# Antibody mutations at a helical face of a CZB domain

The surface this antibody Fv covers belongs to a CZB domain-containing protein from Oceanimonas and is built from helices and their neighboring loops. The heavy chain (HC) lies over a patch of alanine and leucine edged with glutamates, while the light chain (LC) meets a helical stretch of mixed charge.

Target sequence: MRQVIQRNAAVAFLEAVKLDHAVWKSDIYQRIEQQQFEQPVSTHTECRLGKWYYEGRGARLYSHLSSYRNLEGGHKRVHEQGALALTAFAAGEVEEGLACLQAMEAASLDVTRQLEALGGEAIDAA

Starting design: VH: EVQLVESGGGLVQPGGSLRLSCAASGYTFKYVPIHWVRQAPGKGLEWIGGIYPKSGETIFSPKFKGRFTISADTSKNTAYLQMNSLRAEDTAVYYCARAYLGLILIYWGQGTLVTVSS VL: DIQMTQSPSSLSASVGDRVTITCRASSSSRLLDVHWYQQKPGKAPKLLIYSDDWLASGVPSRFSGSRSGTDFTLTISSLQPEDFATYYCQQSLEGVTFGQGTKVEIK

In silico complex, binder last:
Amino acid sequence: MRQVIQRNAAVAFLEAVKLDHAVWKSDIYQRIEQQQFEQPVSTHTECRLGKWYYEGRGARLYSHLSSYRNLEGGHKRVHEQGALALTAFAAGEVEEGLACLQAMEAASLDVTRQLEALGGEAIDAA
Amino acid sequence: EVQLVESGGGLVQPGGSLRLSCAASGYTFKYVPIHWVRQAPGKGLEWIGGIYPKSGETIFSPKFKGRFTISADTSKNTAYLQMNSLRAEDTAVYYCARAYLGLILIYWGQGTLVTVSS
Amino acid sequence: DIQMTQSPSSLSASVGDRVTITCRASSSSRLLDVHWYQQKPGKAPKLLIYSDDWLASGVPSRFSGSRSGTDFTLTISSLQPEDFATYYCQQSLEGVTFGQGTKVEIK
């Protein structure tokens, strides 16, 4: 009973993080379309996954797992390349901006794969 | 294509003042941070501060806060470094640079020499 | 205040050599990023690598960056004649701090 509840909570968290990042990426695209470059976007330490990773349950429970450690690079890359895309489009550098968006999306897929692997790894370790 | 051109350097007496200009072209100036970095002869790089041109918001190295001011004129695509109460140790080449993510200095001007001497 | 300590301060090398320059941060924060610049005499610095290991546009693949804890490394896998220059690291977590530089000279 307790392990089933913990598994369901982990799955819900993974889905919430995916939704958060979909919304975050949508905001990047909308700002580019609307030429709105003045407001900062959240960094990888400021989002729900980042807080969980550096200050929350992730750091306490999973910091020894390979899937957990592998999250950091990709997650940082999503936020960094999204913010770089905004910088490039703000400067009128469209080709660089498009390259940054492509890098952001590739990193986002990697993060999703690592989160799914972490879910499996955390279940096996329990 | 992207150009940053510093000007306004020269010989100045100790205690004097000088305003440097950084003229930008080839990109959309108002949305891209500009930073000032100096280099004394034979020495390393030293960050002074930066500005976001549209808002005029600045950030400074604690060493220079109060002595130097940074401003921008978006109608002229130009940033300025106002230096007051100059000393011999302020002798340096002064660079402007535009930044990614606020602090990654991707494009640099060629610099302007300031000499503070009697 | 984050300090960046580069080593060595200078080195002599031949074309084709593998060159390694290290920059040590006074902060152990995992949020710290390091950027690398090349400067030739009489010229402005040029960005080589940002965010530890991301190659800037147009920079040859013989340049690479890495980190281990508070140690950040710039590597040139096979030194070319145009690579004789001074190299600086820079942190961007708390303002901007440069390392003191590493001069790479021809042997």
């Amino acid at each position: 009973m307790r392990q089933v509840i913990q598994r369901n909570a982990a799955v819900a968290f993974l889905e919430a993080v995916k939704l958060d990042h979909a919304v975050w990426k949508s905001d990047i695209y909308q700002r580019i379309e609307q030429q709105q470059f003045e407001q900062p976007v959240s960094t990888h330490t400021e989002c729900r996954l980042g807080k969980w990773y550096y200050e929350g349950r992730g750091a306490r429970l999973y910091s020894h797992l390979s899937s957990y450690r592998n999250l950091e690079g990709g997650h940082k890359r999503v936020h960094e390349q999204g913010a770089l895309a905004l910088t490039a489009f703000a400067a009128g550098e469209v080709e660089e901006g498009l390259a940054c968006l492509q890098a952001m999306e590739a990193a986002s897929l990697d993060v999703t794969r690592q989160l799914e692997a972490l879910g499996g790894e955390a279940i096996d370790a329990a | 294509e992207v150009q940053l051109v510093e000007s306004g350097g020269g010989l100045v007496q100790p205690g004097g003042s000088l305003r440097l200009s950084c003229a930008a072209s080839g990109y959309t100036f108002k949305y891209v941070p500009i930073h000032w970095v100096r280099q004394a002869p034979g020495k390393g790089l030293e960050w002074i501060g930066g500005i976001y041109p549209k808002s005029g918001e600045t950030i400074f190295s604690p060493k220079f806060k109060g002595r130097f001011t940074i401003s921008a004129d978006t109608s002229k695509n130009t940033a300025y470094l106002q230096m007051n109460s100059l000393r011999a140790e302020d002798t340096a080449v002064y660079y402007c640079a535009r930044a990614y993510l606020g602090l990654i200095l991707i494009y640099w001007g060629q610099g302007t020499l300031v000499t503070v001497s009697s | 205040d984050i300090q960046m300590t580069q080593s060595p301060s200078s080195l002599s090398a031949s074309v084709g050599d593998r060159v390694t320059i290290t920059c040590r941060a006074s902060s152990s924060s995992r949020l710290l990023d390091v950027h690398w610049y090349q400067q030739k005499p009489g010229k402005a610095p040029k960005l080589l690598i940002y965010s530890d290991d991301w190659l800037a546009s147009g920079v040859p693949s013989r340049f690479s960056g890495s980190r281990s804890g508070t140690d950040f490394t710039l590597t040139i896998s096979s030194l070319q004649p145009e690579d004789f220059a001074t190299y600086y690291c820079q942190q961007s977590l708390e303002g901007v701090t440069f390392g003191q530089g590493t001069k790479v000279e021809i042997k």

All structures and outcomes here are computed, and none has been checked by experiment. Binder residues are marked HC or LC, and numbering runs sequentially along each chain. Each candidate is made from the running best and compared with it.

## The central helix and the light-chain edge

Q: HC Leu101, in CDR-H3, rests against target Ala83 and Leu84. Does HC L101I help predicted binding, hurt it, or leave it alone?

A: It hurts, and the starting design stays. The candidate cannot be placed reliably on the target. Isoleucine is just as large but branches closer to the backbone, so this patch probably responds to shape as well as hydrophobicity.

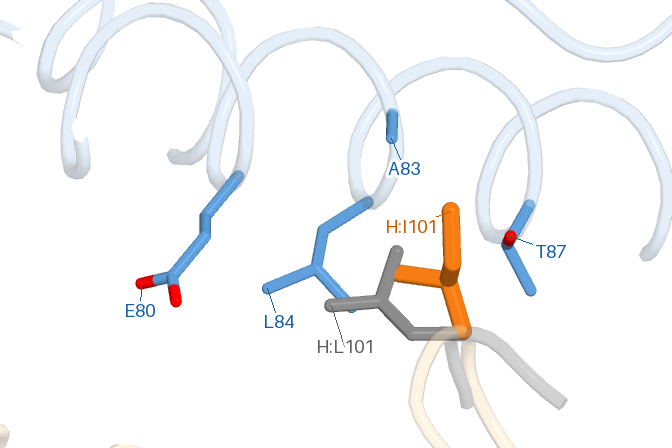
HC L101I beside target Ala83 and Leu84, with the old side chain gray, the new one orange and target residues blue. Each close-up shows one of several predicted models, with close polar atoms joined by dashes; the description keeps to bonds found in a majority of the models.

Q: LC Leu31, in CDR-L1, touches target Thr45 and Tyr54. Going by the prediction, would we regret ordering LC L31K?

A: No, predicted binding improves, and L31K enters the running best. Lysine keeps the Thr45 contact and gives up Tyr54. No new salt bridge explains the gain, though a flexible, charged side chain may suit this partly polar spot.

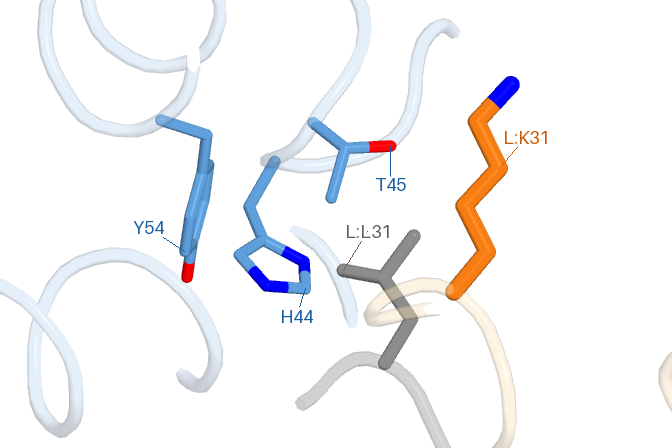
LC L31K with target His44, Thr45 and Tyr54.

Q: LC Ser51, in CDR-L2, has a backbone hydrogen bond with target Lys76 and also hydrogen-bonds to target Glu80. Is LC S51D a gain, a loss, or neutral for modelled binding?

A: A large loss, so serine stays. No dependable binding arrangement emerges. Aspartate would put a negative charge beside Glu80, plausibly turning a hydrogen bond into repulsion.

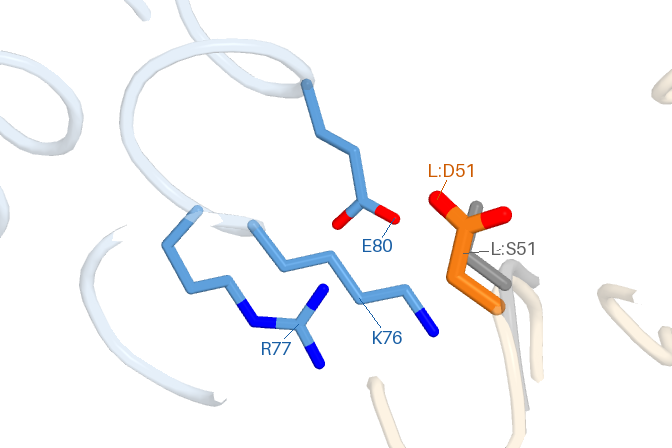
LC S51D with target Lys76, Arg77 and Glu80.

## The heavy-chain loops and the acidic rim

Q: HC Tyr100, in CDR-H3, lies against target Leu84 and Thr87 and hydrogen-bonds to target Glu93. Is the expected effect of HC Y100V on affinity positive, negative, or null?

A: About null, and the running best keeps tyrosine. Valine still meets Leu84 and Thr87 but loses the hydrogen bond, which suggests that neither the ring nor its hydroxyl is essential.

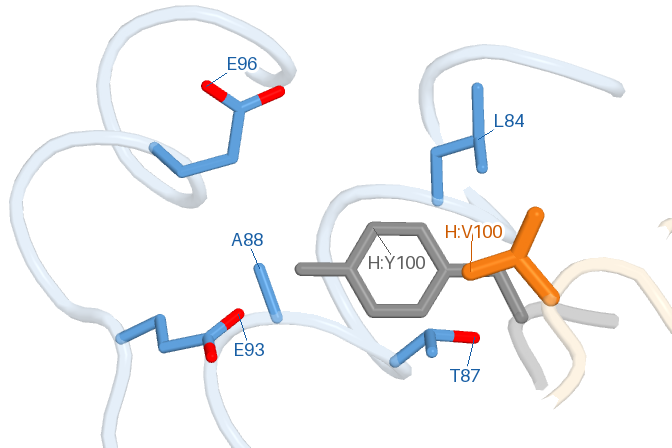
HC Y100V with target Leu84, Thr87 and Glu93.

Q: HC Tyr52, in CDR-H2, leans on target Glu38. How should we rate HC Y52D: helpful, harmful, or neutral?

A: Very harmful to predicted binding, and it is dropped. The modelled complex becomes uncertain. The likely trouble is that a broad aromatic contact gives way to a short acid facing another acid.

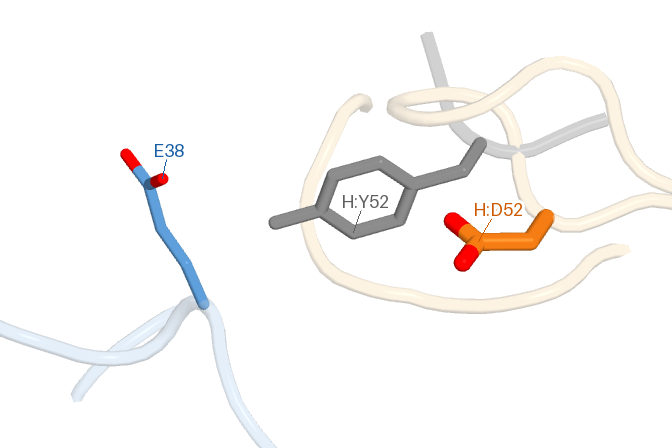
HC Y52D with target Glu38.

Q: HC Arg98, in CDR-H3, forms a salt bridge with target Glu93. Would we regret ordering HC R98S?

A: Probably, since predicted binding gets far worse, and arginine stays. The candidate finds no convincing placement. Serine is short and uncharged, so losing the charge pair is the natural explanation.

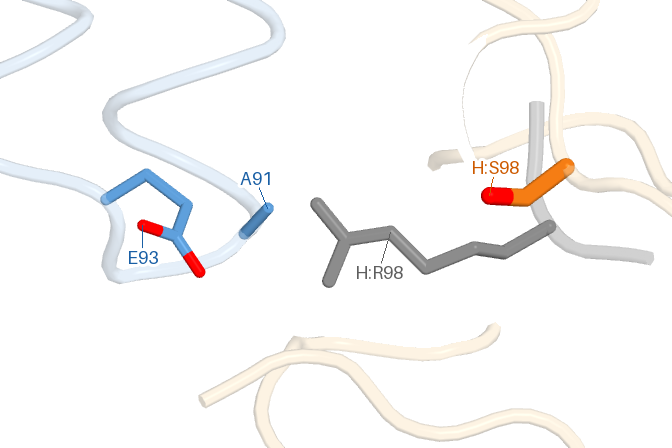
HC R98S with target Ala91 and Glu93.

## Along the helix under CDR-L2 and CDR-H3

Q: LC Ser51 still has its hydrogen bonds to target Lys76 and Glu80. Do we label LC S51R a gain, a loss, or neutral?

A: A large predicted loss, and it is not kept. There is no trustworthy bound structure to inspect. Arginine might pair with Glu80, but it is bulky and would sit near target Lys76 and Arg77, so crowding or repulsion may prevail.

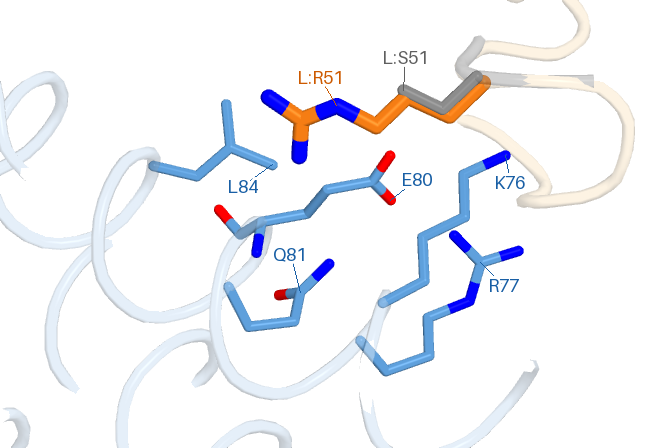
LC S51R laid onto the earlier design's pose, with target Lys76, Arg77 and Glu80.

Q: HC Y100G removes the side chain that reaches target Leu84, Thr87 and Glu93. Is its computed effect on affinity positive, negative, or null?

A: Roughly null, leaving the running best unchanged. Glycine only grazes Leu84 and Thr87. Taken with valine, this suggests that the tyrosine contributes less than its contacts would lead us to expect.

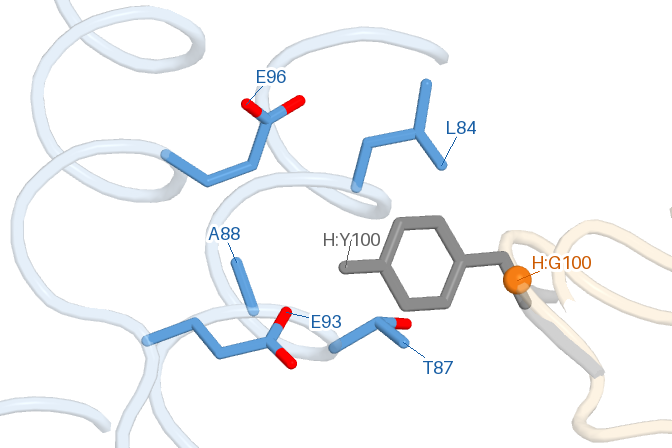
HC Y100G with target Leu84, Thr87 and Glu93.

Q: LC S51P puts proline in place of the serine bonded to target Lys76 and Glu80. Does it help, hurt, or do neither?

A: It hurts predicted binding, so serine remains. Proline sits against both residues but makes neither hydrogen bond. Mere contact seems a poor substitute for those bonds, although proline may also strain the loop.

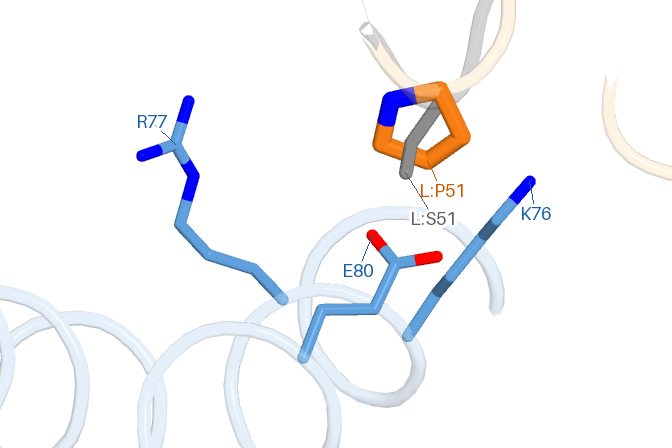
LC S51P with target Lys76, Arg77 and Glu80.

## The flanks under CDR-H1 and CDR-L1

Q: HC Tyr27, in CDR-H1, brushes target Ala91 and Glu93, while HC Tyr100 contacts target Leu84, Thr87 and Glu93. Would we regret ordering HC Y27D together with HC Y100F?

A: Probably, because modelled binding is far worse, and both are dropped. The binder's position is left unresolved. The tolerance at HC position 100 casts suspicion on the new aspartate near Glu93, but neither mutation is tested alone.

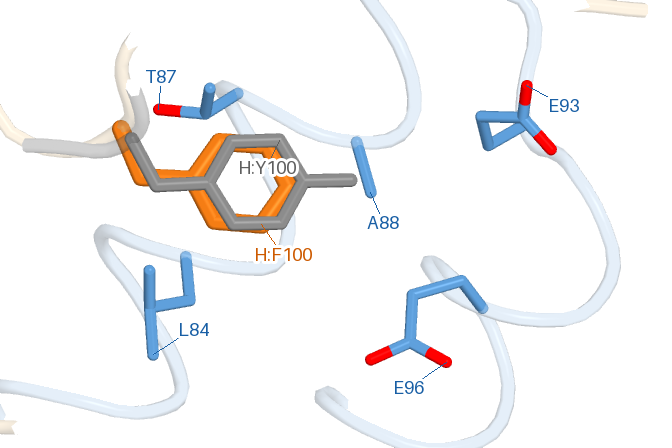
HC Y100F with target Leu84, Thr87 and Glu93.

Q: HC Y27F alters that same light contact with target Ala91 and Glu93, and LC S51Q replaces the serine bonded to target Lys76 and Glu80. Is the pair a gain, a loss, or neutral?

A: A large loss in predicted binding, and neither is carried forward. No reliable complex results. Glutamine may be too long for the serine's place, although this candidate cannot separate that from the loss of the tyrosine hydroxyl.

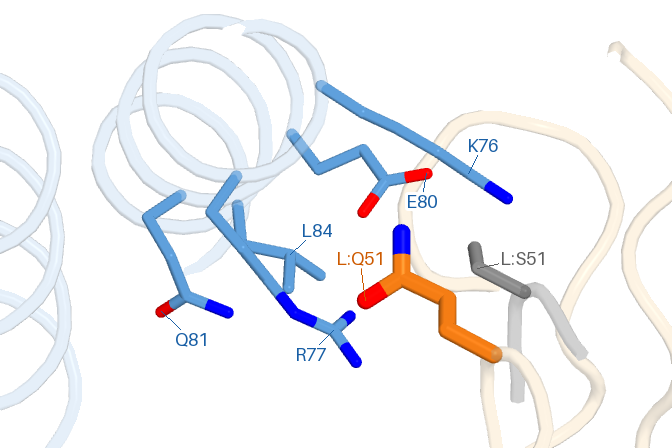
LC S51Q with target Lys76, Arg77 and Glu80.

Q: LC Arg30, in CDR-L1, lies against target Tyr54 in the running best. Is the effect of LC R30T on predicted affinity positive, negative, or null?

A: Negative, so arginine stays. Threonine makes no lasting contact with the target, probably because it is too short to span the gap.

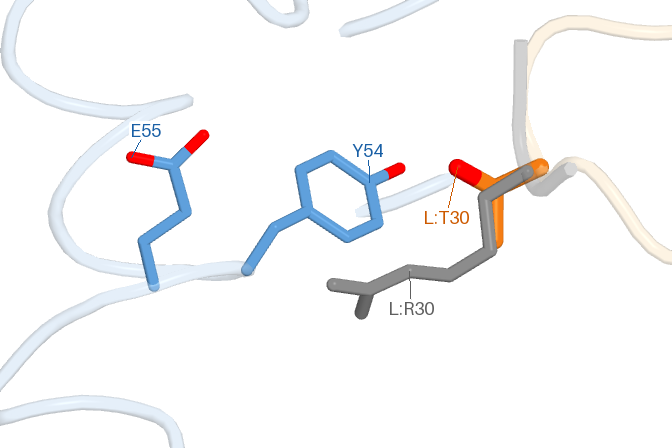
LC R30T with target Tyr54 and Glu55.

Q: HC Thr28, in CDR-H1, touches target Ala91 and shares a backbone-to-backbone hydrogen bond with it. HC Tyr100 meets target Leu84, Thr87 and Glu93. Do HC T28I and HC Y100K together help, hurt, or change nothing?

A: They help predicted binding, and both join the running best. HC Ile28 keeps the hold on Ala91 and adds contact with target Gly92. HC Lys100 retains Leu84, leaves Thr87 and Glu93, and forms a salt bridge with target Glu96. Broader packing, the new charge pair, or both could account for the gain.

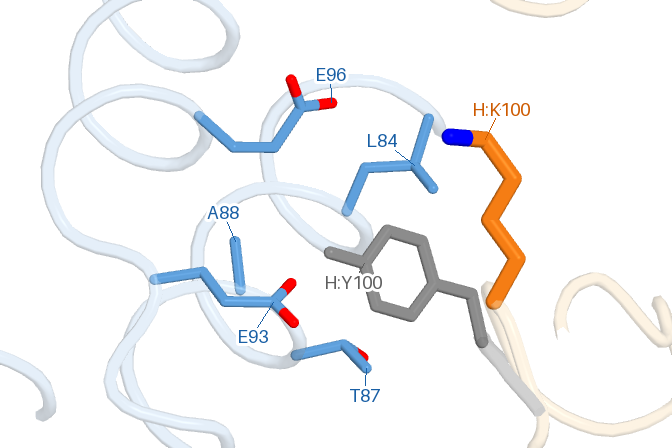
HC Y100K with target Leu84, Glu93 and Glu96.

## The light-chain side of the interface

Q: In this running best, LC Ser51 hydrogen-bonds to target Glu80. Would we regret ordering LC S51Q on its own?

A: Probably, as computed binding is far worse, and serine is retained. Glutamine presses against Glu80 without the hydrogen bond. Being polar is apparently not enough, and the position seems to need serine's small size and well-placed hydroxyl.

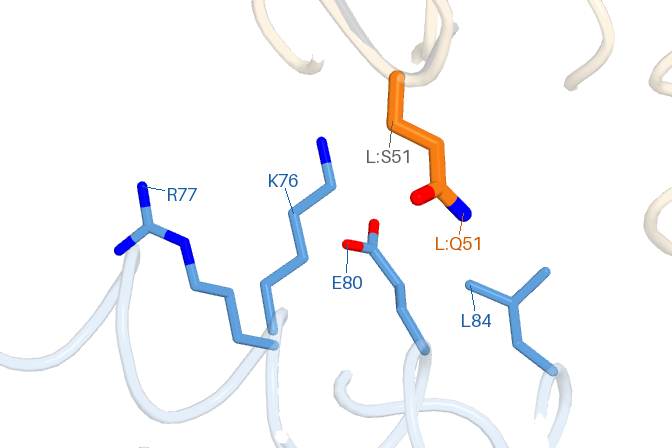
LC S51Q with target Lys76, Arg77, Glu80 and Leu84.

Q: LC Trp54, in CDR-L2, rests on target Arg77. Should LC W54Q be labelled a gain, a loss, or neutral?

A: A predicted gain, and this candidate becomes the running best. Glutamine only skims target Arg77 and Glu80, so its own contacts do not explain the result. A salt bridge between LC Asp52 and target Lys76 is present in this design, and removing the bulky ring may let the loop settle better.

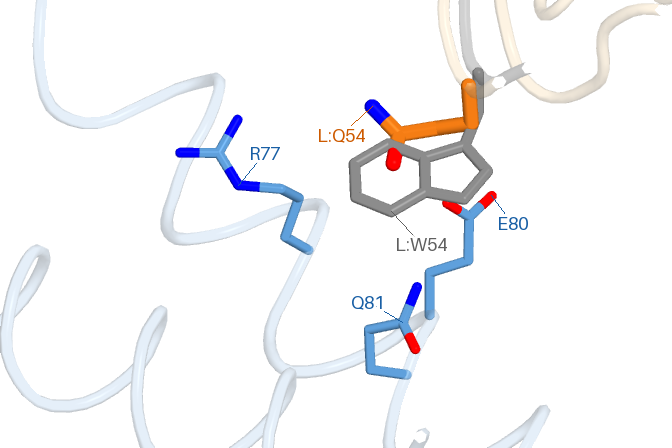
LC W54Q with target Arg77, Glu80 and Gln81.

Q: LC Lys31, introduced earlier in CDR-L1, touches target Thr45. Is the expected effect of LC K31Y on affinity positive, negative, or null?

A: Strongly negative, so lysine stays. The candidate has no well-defined place on the target. Since leucine is workable here and lysine better, a rigid aromatic ring may fit poorly, and losing the charge may add to the cost.

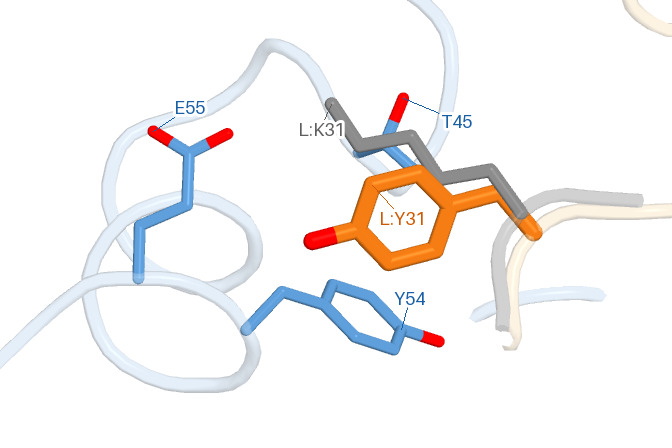
LC K31Y laid onto the earlier design's pose, with target Thr45, Tyr54 and Glu55.

## The whole interface

The overall best carries HC T28I, HC Y100K, LC L31K and LC W54Q. Its predicted binding is far better than that of the starting design, and its interface is modelled with confidence.

Final design: VH: EVQLVESGGGLVQPGGSLRLSCAASGYIFKYVPIHWVRQAPGKGLEWIGGIYPKSGETIFSPKFKGRFTISADTSKNTAYLQMNSLRAEDTAVYYCARAKLGLILIYWGQGTLVTVSS VL: DIQMTQSPSSLSASVGDRVTITCRASSSSRKLDVHWYQQKPGKAPKLLIYSDDQLASGVPSRFSGSRSGTDFTLTISSLQPEDFATYYCQQSLEGVTFGQGTKVEIK

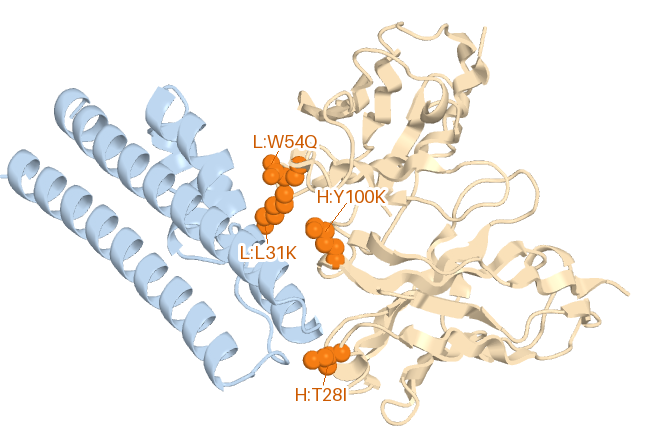
The final complex, with the target pale blue, the binder pale orange and the side chains that differ from the start as orange spheres.

So what does this target want? On the heavy-chain side, the predictions favor nonpolar packing ringed by positive charge. HC Leu101 covers target Ala83 and Leu84, while HC Tyr27, Ile28 and Val32 gather around target Ala91. At the rim, HC Lys54, Arg98 and Lys100 pair with target Glu38, Glu93 and Glu96 respectively, and the rings of HC Tyr31 and Tyr52 lie against Glu38. Single mutations support keeping HC Tyr52, Arg98 and Leu101, whereas HC position 100 is permissive.

On the light-chain side, the predictions favor long, basic side chains at LC positions 30 and 31, with arginine reaching target Tyr54 and Glu72 and lysine touching target Thr45. LC Asp33 and Asp52 pair with target Lys76. The small hydroxyl side chain of LC Ser51, bonded to target Glu80, outperforms every replacement tried, and glutamine is preferred to tryptophan at LC position 54.

The same predictions argue against placing acids at HC position 52 or LC position 51, where they face target glutamates. They also disfavor shortening HC Arg98 or LC Arg30, swapping HC Leu101 for isoleucine, and putting tyrosine at LC position 31.